Q: The target is stage III sporulation protein AH from Eubacteriales.

Target sequence: MFIRTNPKGEVYRDLIDLAFEICDTFILVVRNDISTTENVDYVLEKLNPSLKEVKKQFQWASIIVCSDISASVYYYHTDDNAKKILKESANSLHQWVQPNLPEDLSFIKNNELWLSNTAHEYESYILTDDSEEILKIWNIKGLDIQFS

Starting minibinder, the first reference: DSSMPAEVYLRKKINGNIYKIKVFFTKKGDEWTPEAYFYFRGKLSDDDYDELLDDLLDEVDDSDLSDDDKEDLKDLLVEMIEKFKERADERFSQ

Computed backbone of the complex, before any changes:
Amino acid sequence: MFIRTNPKGEVYRDLIDLAFEICDTFILVVRNDISTTENVDYVLEKLNPSLKEVKKQFQWASIIVCSDISASVYYYHTDDNAKKILKESANSLHQWVQPNLPEDLSFIKNNELWLSNTAHEYESYILTDDSEEILKIWNIKGLDIQFS
Amino acid sequence: DSSMPAEVYLRKKINGNIYKIKVFFTKKGDEWTPEAYFYFRGKLSDDDYDELLDDLLDEVDDSDLSDDDKEDLKDLLVEMIEKFKERADERFSQ
Repeated sequence: MFIRTNPKGEVYRDLIDLAFEICDTFILVVRNDISTTENVDYVLEKLNPSLKEVKKQFQWASIIVCSDISASVYYYHTDDNAKKILKESANSLHQWVQPNLPEDLSFIKNNELWLSNTAHEYESYILTDDSEEILKIWNIKGLDIQFS
Repeated sequence: DSSMPAEVYLRKKINGNIYKIKVFFTKKGDEWTPEAYFYFRGKLSDDDYDELLDDLLDEVDDSDLSDDDKEDLKDLLVEMIEKFKERADERFSQ
């Protein structure tokens, strides 16, 4: 499922709620070749109680980087602390880009990518064939999705 | 010292999936340094990689760069496609 327009405001918050209901993990990325503001450090500090692990990776969301500079990928529990911080830190899904925010907020269910959000390219996909999940996604008012 | 970065951009639909490739070449001293970003949603065959490489090489050939720079950048694109294949195989080998 392709998300055609940037989920914003209540649409963004409702999508975060659903992703936290379905998924067990989300990621945020710090691309080490791109600058960051102090707000990136602030957001990561607020999320630290929910942190699972940090890995250096050349891939996340729908991107592979072919250079010598890896990114730091932060894996988080989809817990109530994290949900609050994600809703407070941004007002839209594609807002998750450096330098002001960590990059490419994406969601994982059972080690499989559920929401691929390559926010720095304005490209987001929900990767599910579960009919109950599809119905819940359809019921998010204002979410602009191409189902094909 | 005044050379601009060279950029190659490719967007292609393969088996219903959109693939985007951005390659940035920056000259450091007398050598080009590449950075490539591959945006994808599915697994590619070897034939698909060959087609992507051919398209990227054509973009370099169509540029305003010198013949020497074109040859250098094309050699770098061959290396970058092989690196992309390796990293994609690690990701989709599960």

A: All structures and changes in binding here come from computation, not measurement.

Q: The binder's Lys20 forms salt bridges with target Glu121 and Glu123, Lys22 pairs with Glu121, and Lys83 rests on target Cys66. How does predicted affinity change with Lys20Gln+Lys22Met+Lys83Met?

A: It falls. Met83 still rests on Cys66, but Gln20 and Met22 only graze the glutamates. Losing the charge pairs is the likeliest cause, though no substitution is isolated.

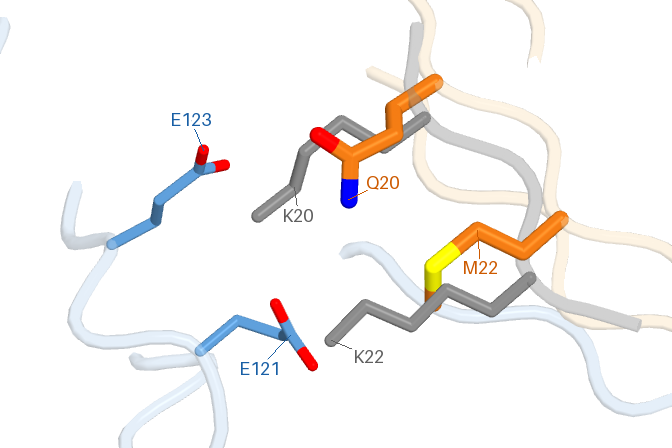
Lys20Gln and Lys22Met near target Glu121 and Glu123, with old side chains gray, new ones orange and target residues blue. These views use one predicted model apiece and draw its polar contacts as dashes; a bond that most other predictions lack is treated as absent in the text.

Q: Binder Tyr39, on the third strand, lies against target Ile63, Thr118, His120 and Glu121 and hydrogen-bonds to His120. Characterise the effect of Tyr39Leu.

A: Unfavourable: predicted binding suffers, and the binder's placement becomes uncertain. Leucine lacks both the broad ring and the hydroxyl that probably suit this partly polar patch.

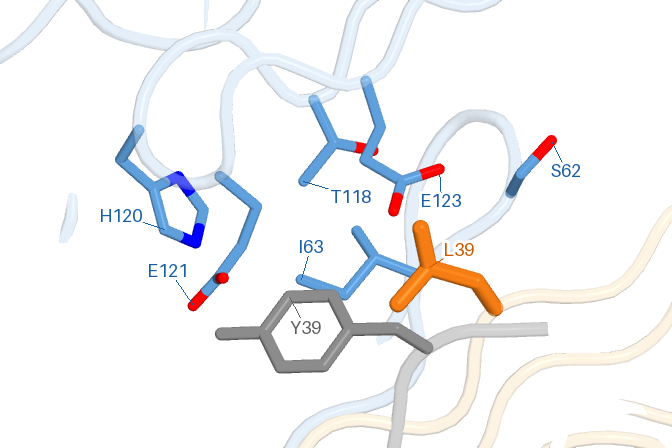
Tyr39Leu beside target Ile63, Thr118, His120 and Glu121.

Q: Binder Phe38 pairs backbone to backbone with target Ile64. Is Phe38Tyr predicted to bind less well than the reference?

A: Yes, predicted binding is much weaker, with no dependable pose. The added hydroxyl may be hard to accommodate in a tight, nonpolar space.

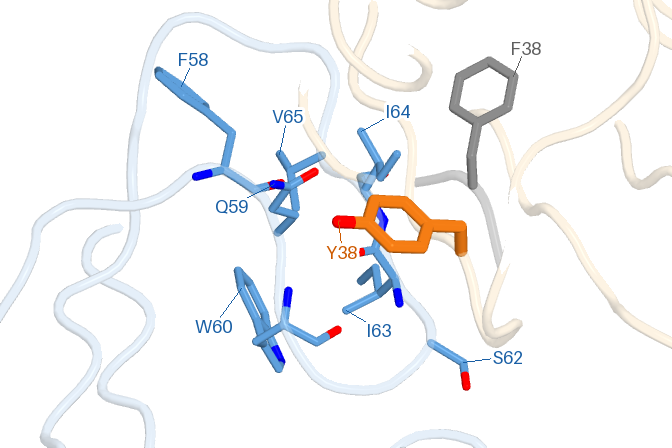
Phe38Tyr, overlaid on the earlier pose, near target Ile63, Ile64 and Val65.

Q: Binder Pro34 has no steady contact, while Phe40, in a loop, hydrogen-bonds through its backbone to target Ser62 and leans on Ser62, Ile63 and Ile64. Is Pro34Val+Phe40Gln bad news?

A: It is neutral news in the prediction, so the reference stays. Gln40 keeps the backbone pairing but loses the packing, while Val34 grazes target Cys66 and binder Met80 settles against it. Either the ring is dispensable or these gains offset its loss.

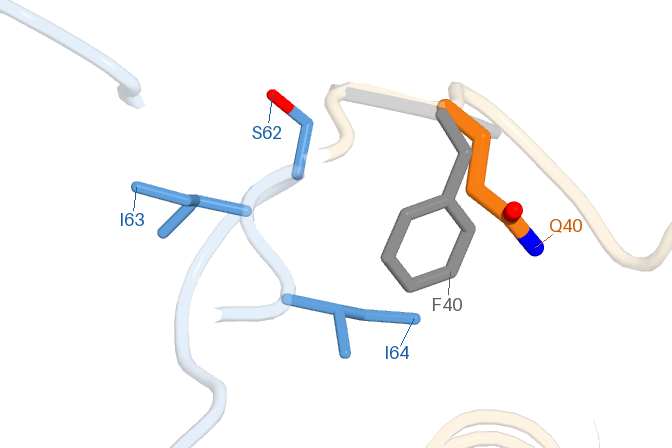
Phe40Gln beside target Ser62, Ile63 and Ile64.

Q: Binder Tyr37 covers target Ile63 and Val65, Arg41 touches target Tyr125, and Arg91 touches target Gln59 and bonds to the Ala61 backbone. Does predicted binding improve or decline with Tyr37Phe+Arg41Phe+Arg91Lys?

A: It declines. The pose shifts: Phe37 trades Val65 for target Glu121, Phe41 adds target Ser62 and Leu127, and Lys91 adds target Ile64. Binder Tyr39 loses its packing on Ile63 and its bond to His120, which may outweigh the new contacts.

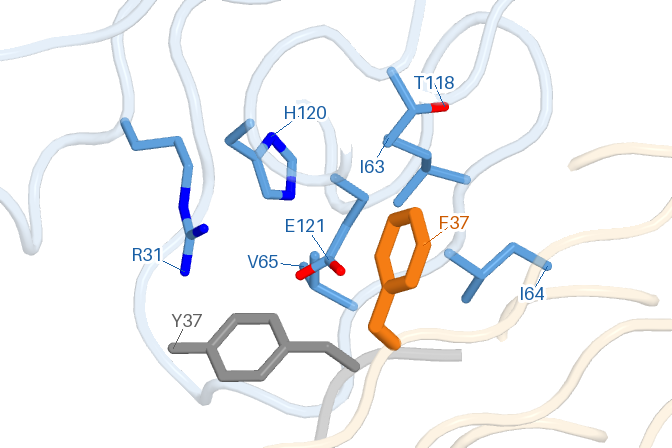
Tyr37Phe near target Ile63, Val65 and Glu121.

Q: Binder Tyr39 bonds to target His120, Arg41 touches target Tyr125, and Met80 grazes target Cys66. Should Tyr39Phe+Arg41Pro+Met80Leu be avoided?

A: Yes, predicted binding drops sharply, and no reliable pose emerges. The lost hydroxyl or a proline constraining the loop could be responsible.

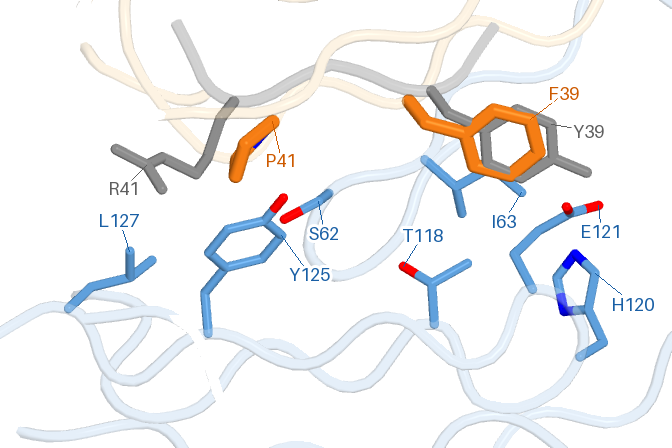
Tyr39Phe and Arg41Pro near target His120 and Tyr125.

Q: Binder Pro34 lacks a steady partner, and Phe38 pairs with the backbone of target Ile64. What happens to predicted affinity with Pro34Leu+Phe38Leu?

A: It rises, and this variant becomes the reference. Leu38 keeps the pairing, Leu34 brushes target Cys66, and binder Met80 and Lys20 gain packing on target Cys66 and Glu121, respectively. A smaller nonpolar residue at 38 may seat the strand better, though Leu34 could also contribute.

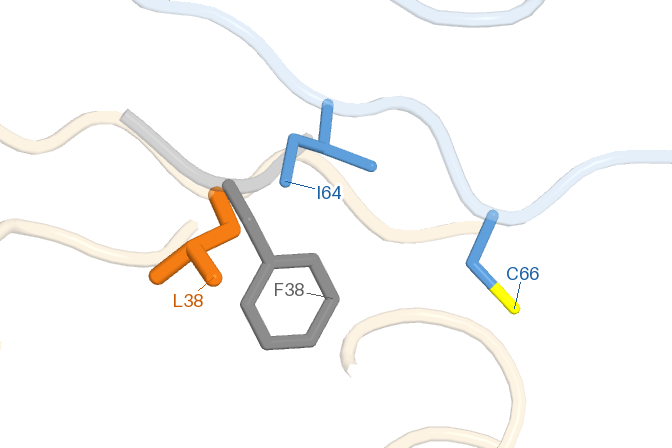
Phe38Leu beside target Ile64 and Cys66.

Q: Binder Lys20 lies against target Glu121 and forms salt bridges with it and Glu123. What is the effect of Lys20Arg?

A: Neutral: predicted binding is about the same, and lysine stays. Arginine loses the packing but keeps both salt bridges, suggesting that charge matters more than shape here.

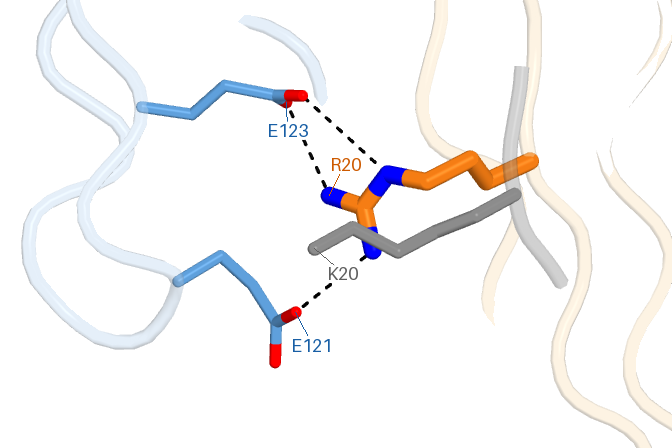
Lys20Arg beside target Glu121 and Glu123.

Q: Binder Phe24, on the second strand, has no steady target contact. Is Phe24Tyr expected to bind less well than the reference?

A: No, better binding is expected, and Tyr24 joins the reference. It has no steady contact either, so the benefit seems indirect. Binder Leu38 now packs against target Ile64 and binder Tyr19 against target Glu123, while Lys20 loses its packing on Glu121.

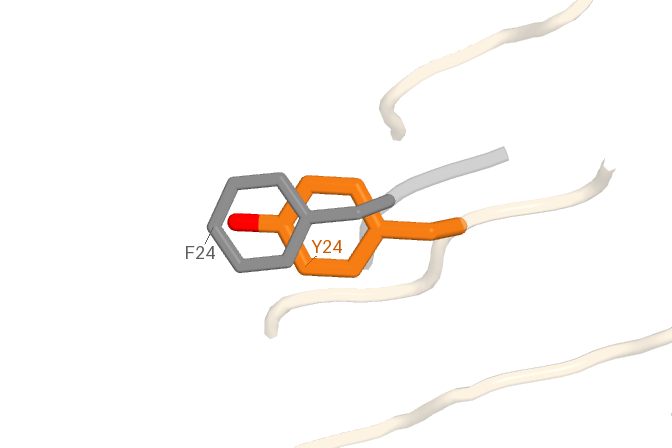
Phe24Tyr, with no target residue close enough to draw.

Q: Binder Glu35 touches target Ser67 near the like-charged Asp33, and Tyr39 bonds to target His120. Is Glu35Arg+Tyr39Phe bad news?

A: Yes, predicted binding suffers. Arg35 meets another like charge, target Arg31, and Phe39 loses His120. The pose shifts, giving binder Lys22 and Tyr24 new bonds to target Glu121, but these apparently do not compensate.

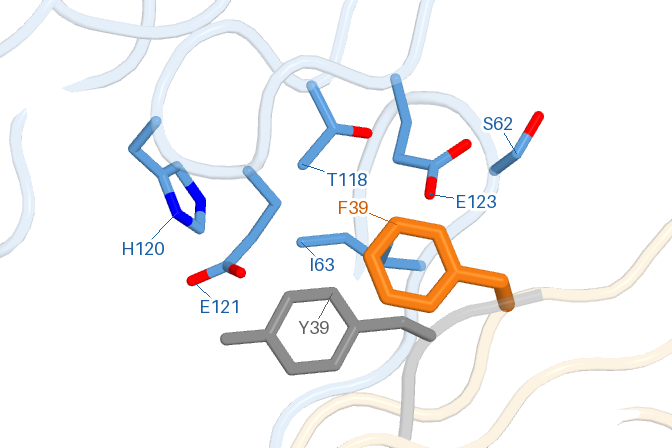
Tyr39Phe near target Ile63, Thr118, His120 and Glu121.

Q: Binder Lys20 pairs with target Glu121, Tyr39 spans target Ile63 to His120, and Phe40 leans on target Ser62, Ile63 and Ile64. How does modelled binding fare with Lys20Asp+Tyr39Arg+Phe40Lys?

A: Far worse, the prediction says. Arg39 forms a salt bridge with target Glu123 but gives up the tyrosine's contacts, and Asp20 puts a negative charge beside that same glutamate. Lys40 keeps the backbone pairing and Ile64. Repulsion and lost packing probably both count.

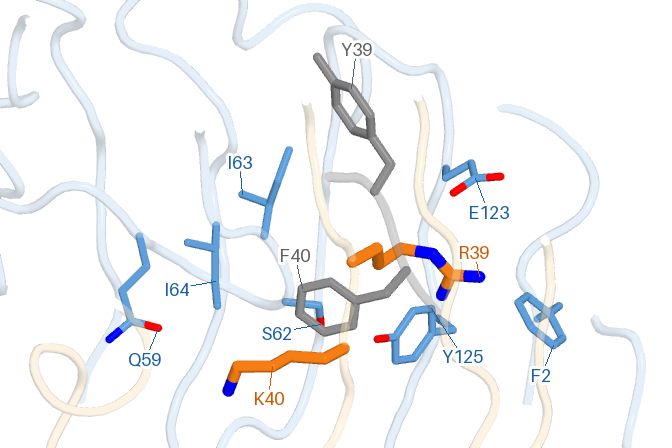
Tyr39Arg and Phe40Lys near target Ser62, Ile64 and Glu123.

Q: Binder Glu35 sits by target Asp33 and Ser67. On the second helix, Ala88 grazes target Ile64 and Glu90 bonds to the backbone of target Phe58. Should Glu35Gln+Ala88Phe+Glu90Tyr be avoided?

A: Yes, modelled binding drops. Gln35 turns the repulsion from Asp33 into a hydrogen bond and Phe88 packs against Ile64, but Tyr90 has no steady contact. That loss may matter, though the contacts do not clearly explain the result.

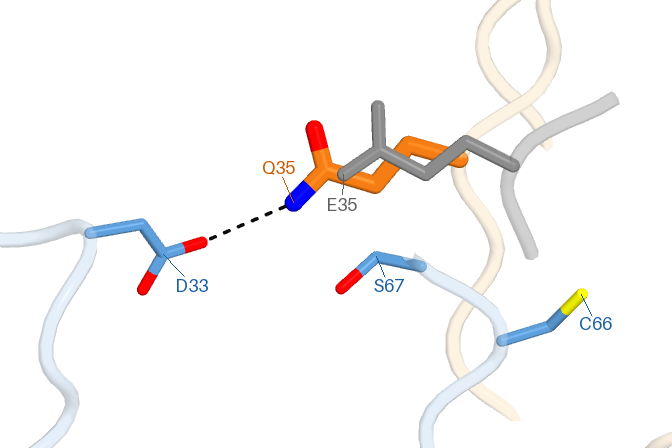
Glu35Gln beside target Asp33, Cys66 and Ser67.

Q: Binder Arg87 lies against target Phe58 and bonds to the backbones of target Val65 and Ser67, and Glu35 also touches Ser67. Describe the change in predicted affinity with Glu35Trp+Arg87Thr.

A: It falls steeply. Trp35 covers target Arg31, Val65 and Ser67 and bonds to Asp33, but Thr87 reaches only target Ile64. The pose shifts and binder Tyr39 loses its bond to target His120. Threonine is probably too short to replace arginine's backbone bonds.

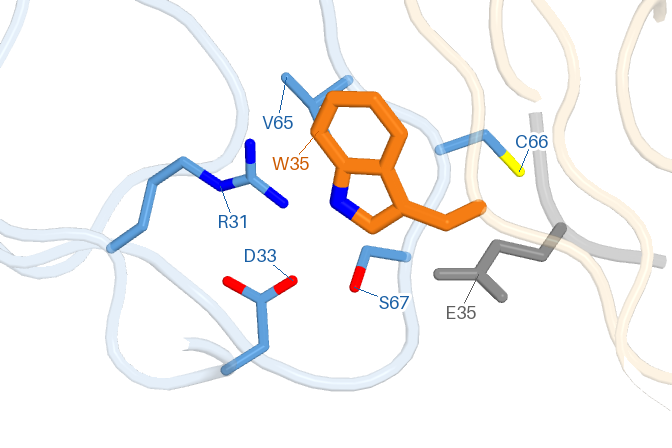
Glu35Trp near target Arg31, Asp33, Val65 and Ser67.

Q: Binder Tyr37 covers target Ile63 and Val65, Ala88 grazes target Ile64, and Glu90 bonds to target Phe58. Characterise Tyr37Arg+Ala88Gly+Glu90Leu.

A: Strongly unfavourable for predicted binding. Arg37 loses Val65 and approaches the like-charged target Arg31, while Leu90 merely skims target Gln59. Gly88 may also loosen the helix.

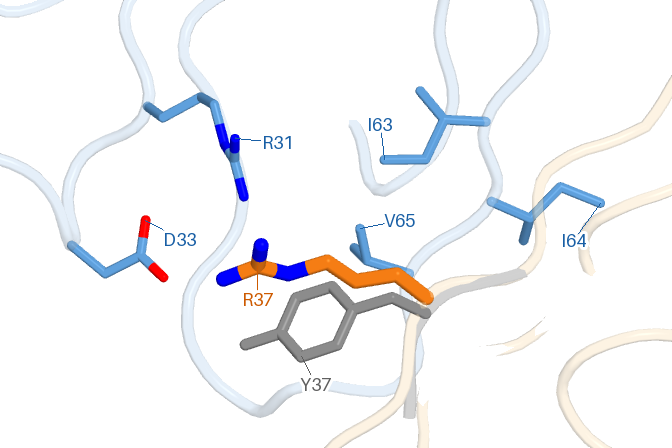
Tyr37Arg near target Arg31, Ile63 and Val65.

Q: Binder Ala36 pairs with the backbone of target Cys66, and Phe84 rests on target Ile64, Val65 and Cys66. Is Ala36Val+Phe84Asp predicted to fall short of the reference?

A: Yes, predicted binding is far weaker, and the pose is uncertain. Burying aspartate against that nonpolar stretch is probably costly, and valine may crowd the strand pairing.

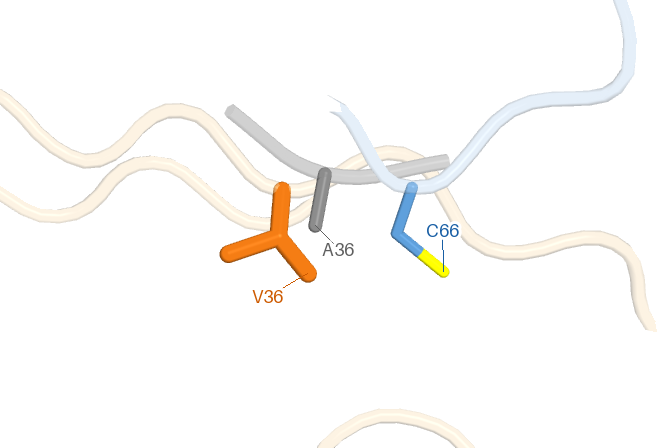
Ala36Val, overlaid on the earlier pose, beside target Cys66.

Q: Binder Ile18, on the second strand, has no steady target contact. Is Ile18Thr bad news?

A: Yes, computed binding declines. Thr18 has no steady contact either, but binder Phe40 loses its packing on target Ser62 and Ile63. Isoleucine may support that loop from within the binder.

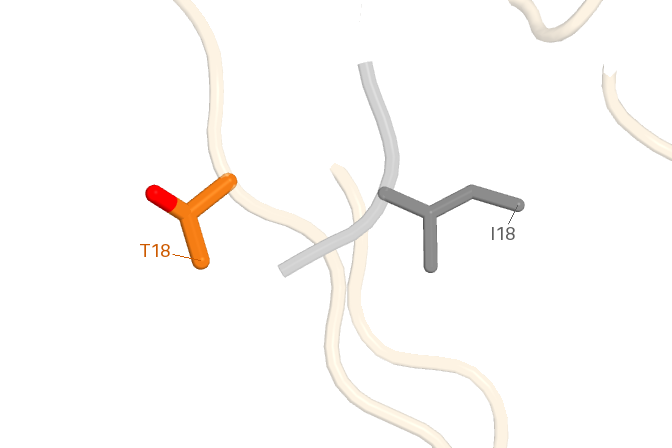
Ile18Thr, with the old binder overlaid on the new pose and no target residue close enough to draw.

Q: Binder Ala36 pairs with target Cys66, and Arg87 bonds to the backbones of target Val65 and Ser67. Which way does predicted binding move with Ala36Ser+Arg87Tyr?

A: Sharply down. The binder adopts a different pose, with Ser36 paired to target Ile64 and Tyr87 against target Gln59. Arginine's bonds may help hold the strands in register, though serine could share the blame.

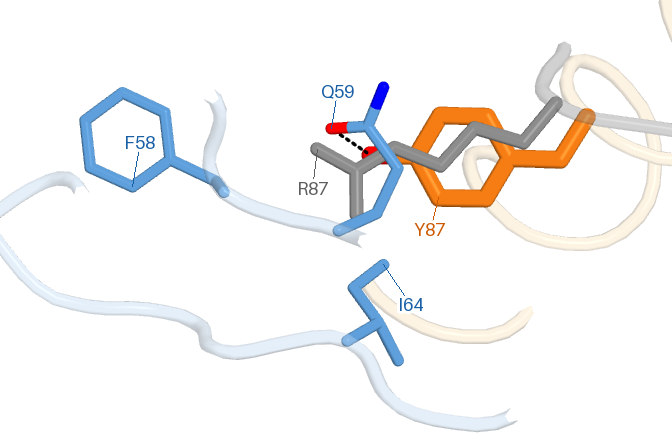
Arg87Tyr near target Phe58, Gln59 and Ile64, with the old binder overlaid on the new pose.

Q: Binder Tyr9 and Lys28 have no steady contacts, and Arg91 now only grazes target Lys55. Should Tyr9Phe+Lys28Glu+Arg91Tyr be avoided?

A: No, it boosts predicted binding and becomes the reference. Tyr91 packs against target Gln59 and Trp60 and bonds to the Ala61 backbone, while binder Arg87 also engages Gln59. Phe9 and Glu28 still lack steady contacts, so the ring at 91 is the likeliest contributor, though it is not tested alone.

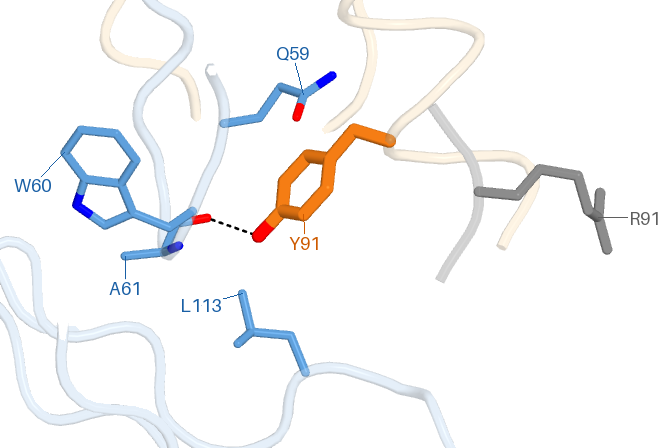
Arg91Tyr near target Gln59, Trp60 and Ala61, with the old binder overlaid on the new pose.

Q: Which design is best overall?

A: That last variant, which carries Tyr9Phe+Phe24Tyr+Lys28Glu+Pro34Leu+Phe38Leu+Arg91Tyr. It is predicted to bind far better than the start, with a confidently modelled interface.

Final sequence: DSSMPAEVFLRKKINGNIYKIKVYFTKEGDEWTLEAYLYFRGKLSDDDYDELLDDLLDEVDDSDLSDDDKEDLKDLLVEMIEKFKERADEYFSQ

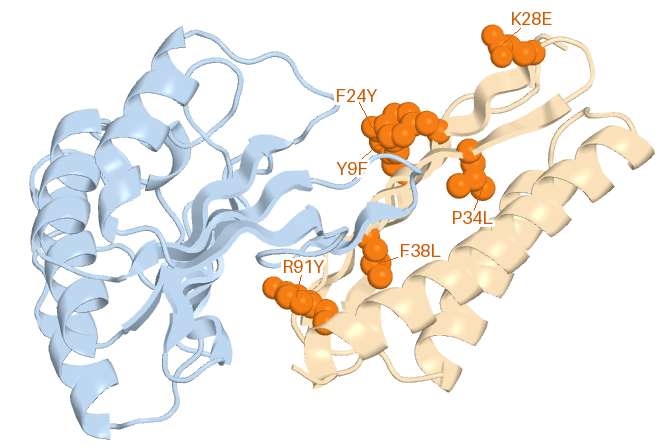
The final complex, with the target pale blue, the binder pale orange and side chains that differ from the start as orange spheres.

Q: What does this target want from a binder?

A: The predictions favour backbone pairing along target Ser62 to Cys66 through binder positions 36, 38 and 40. The best design has small alanine at 36, an aromatic ring at 37, leucine at 38 and tyrosine at 39, which both packs and bonds to target His120. Position 40 seems more tolerant.

They also favour positive charges at binder 20 and 22, facing target Glu121 and Glu123. On the helix, Met80 and Phe84 offer nonpolar cover for target Cys66, Arg87 reaches the target's backbone, and Tyr91 meets target Gln59 and Trp60. Binder Ile18 and Tyr24 appear to help indirectly.

The predictions argue against tyrosine at 38, leucine at 39 and threonine at 18. From combined substitutions, they more tentatively discourage replacing Arg87, burying a charge at 84, and placing acids near the target's glutamates or arginine near its Arg31.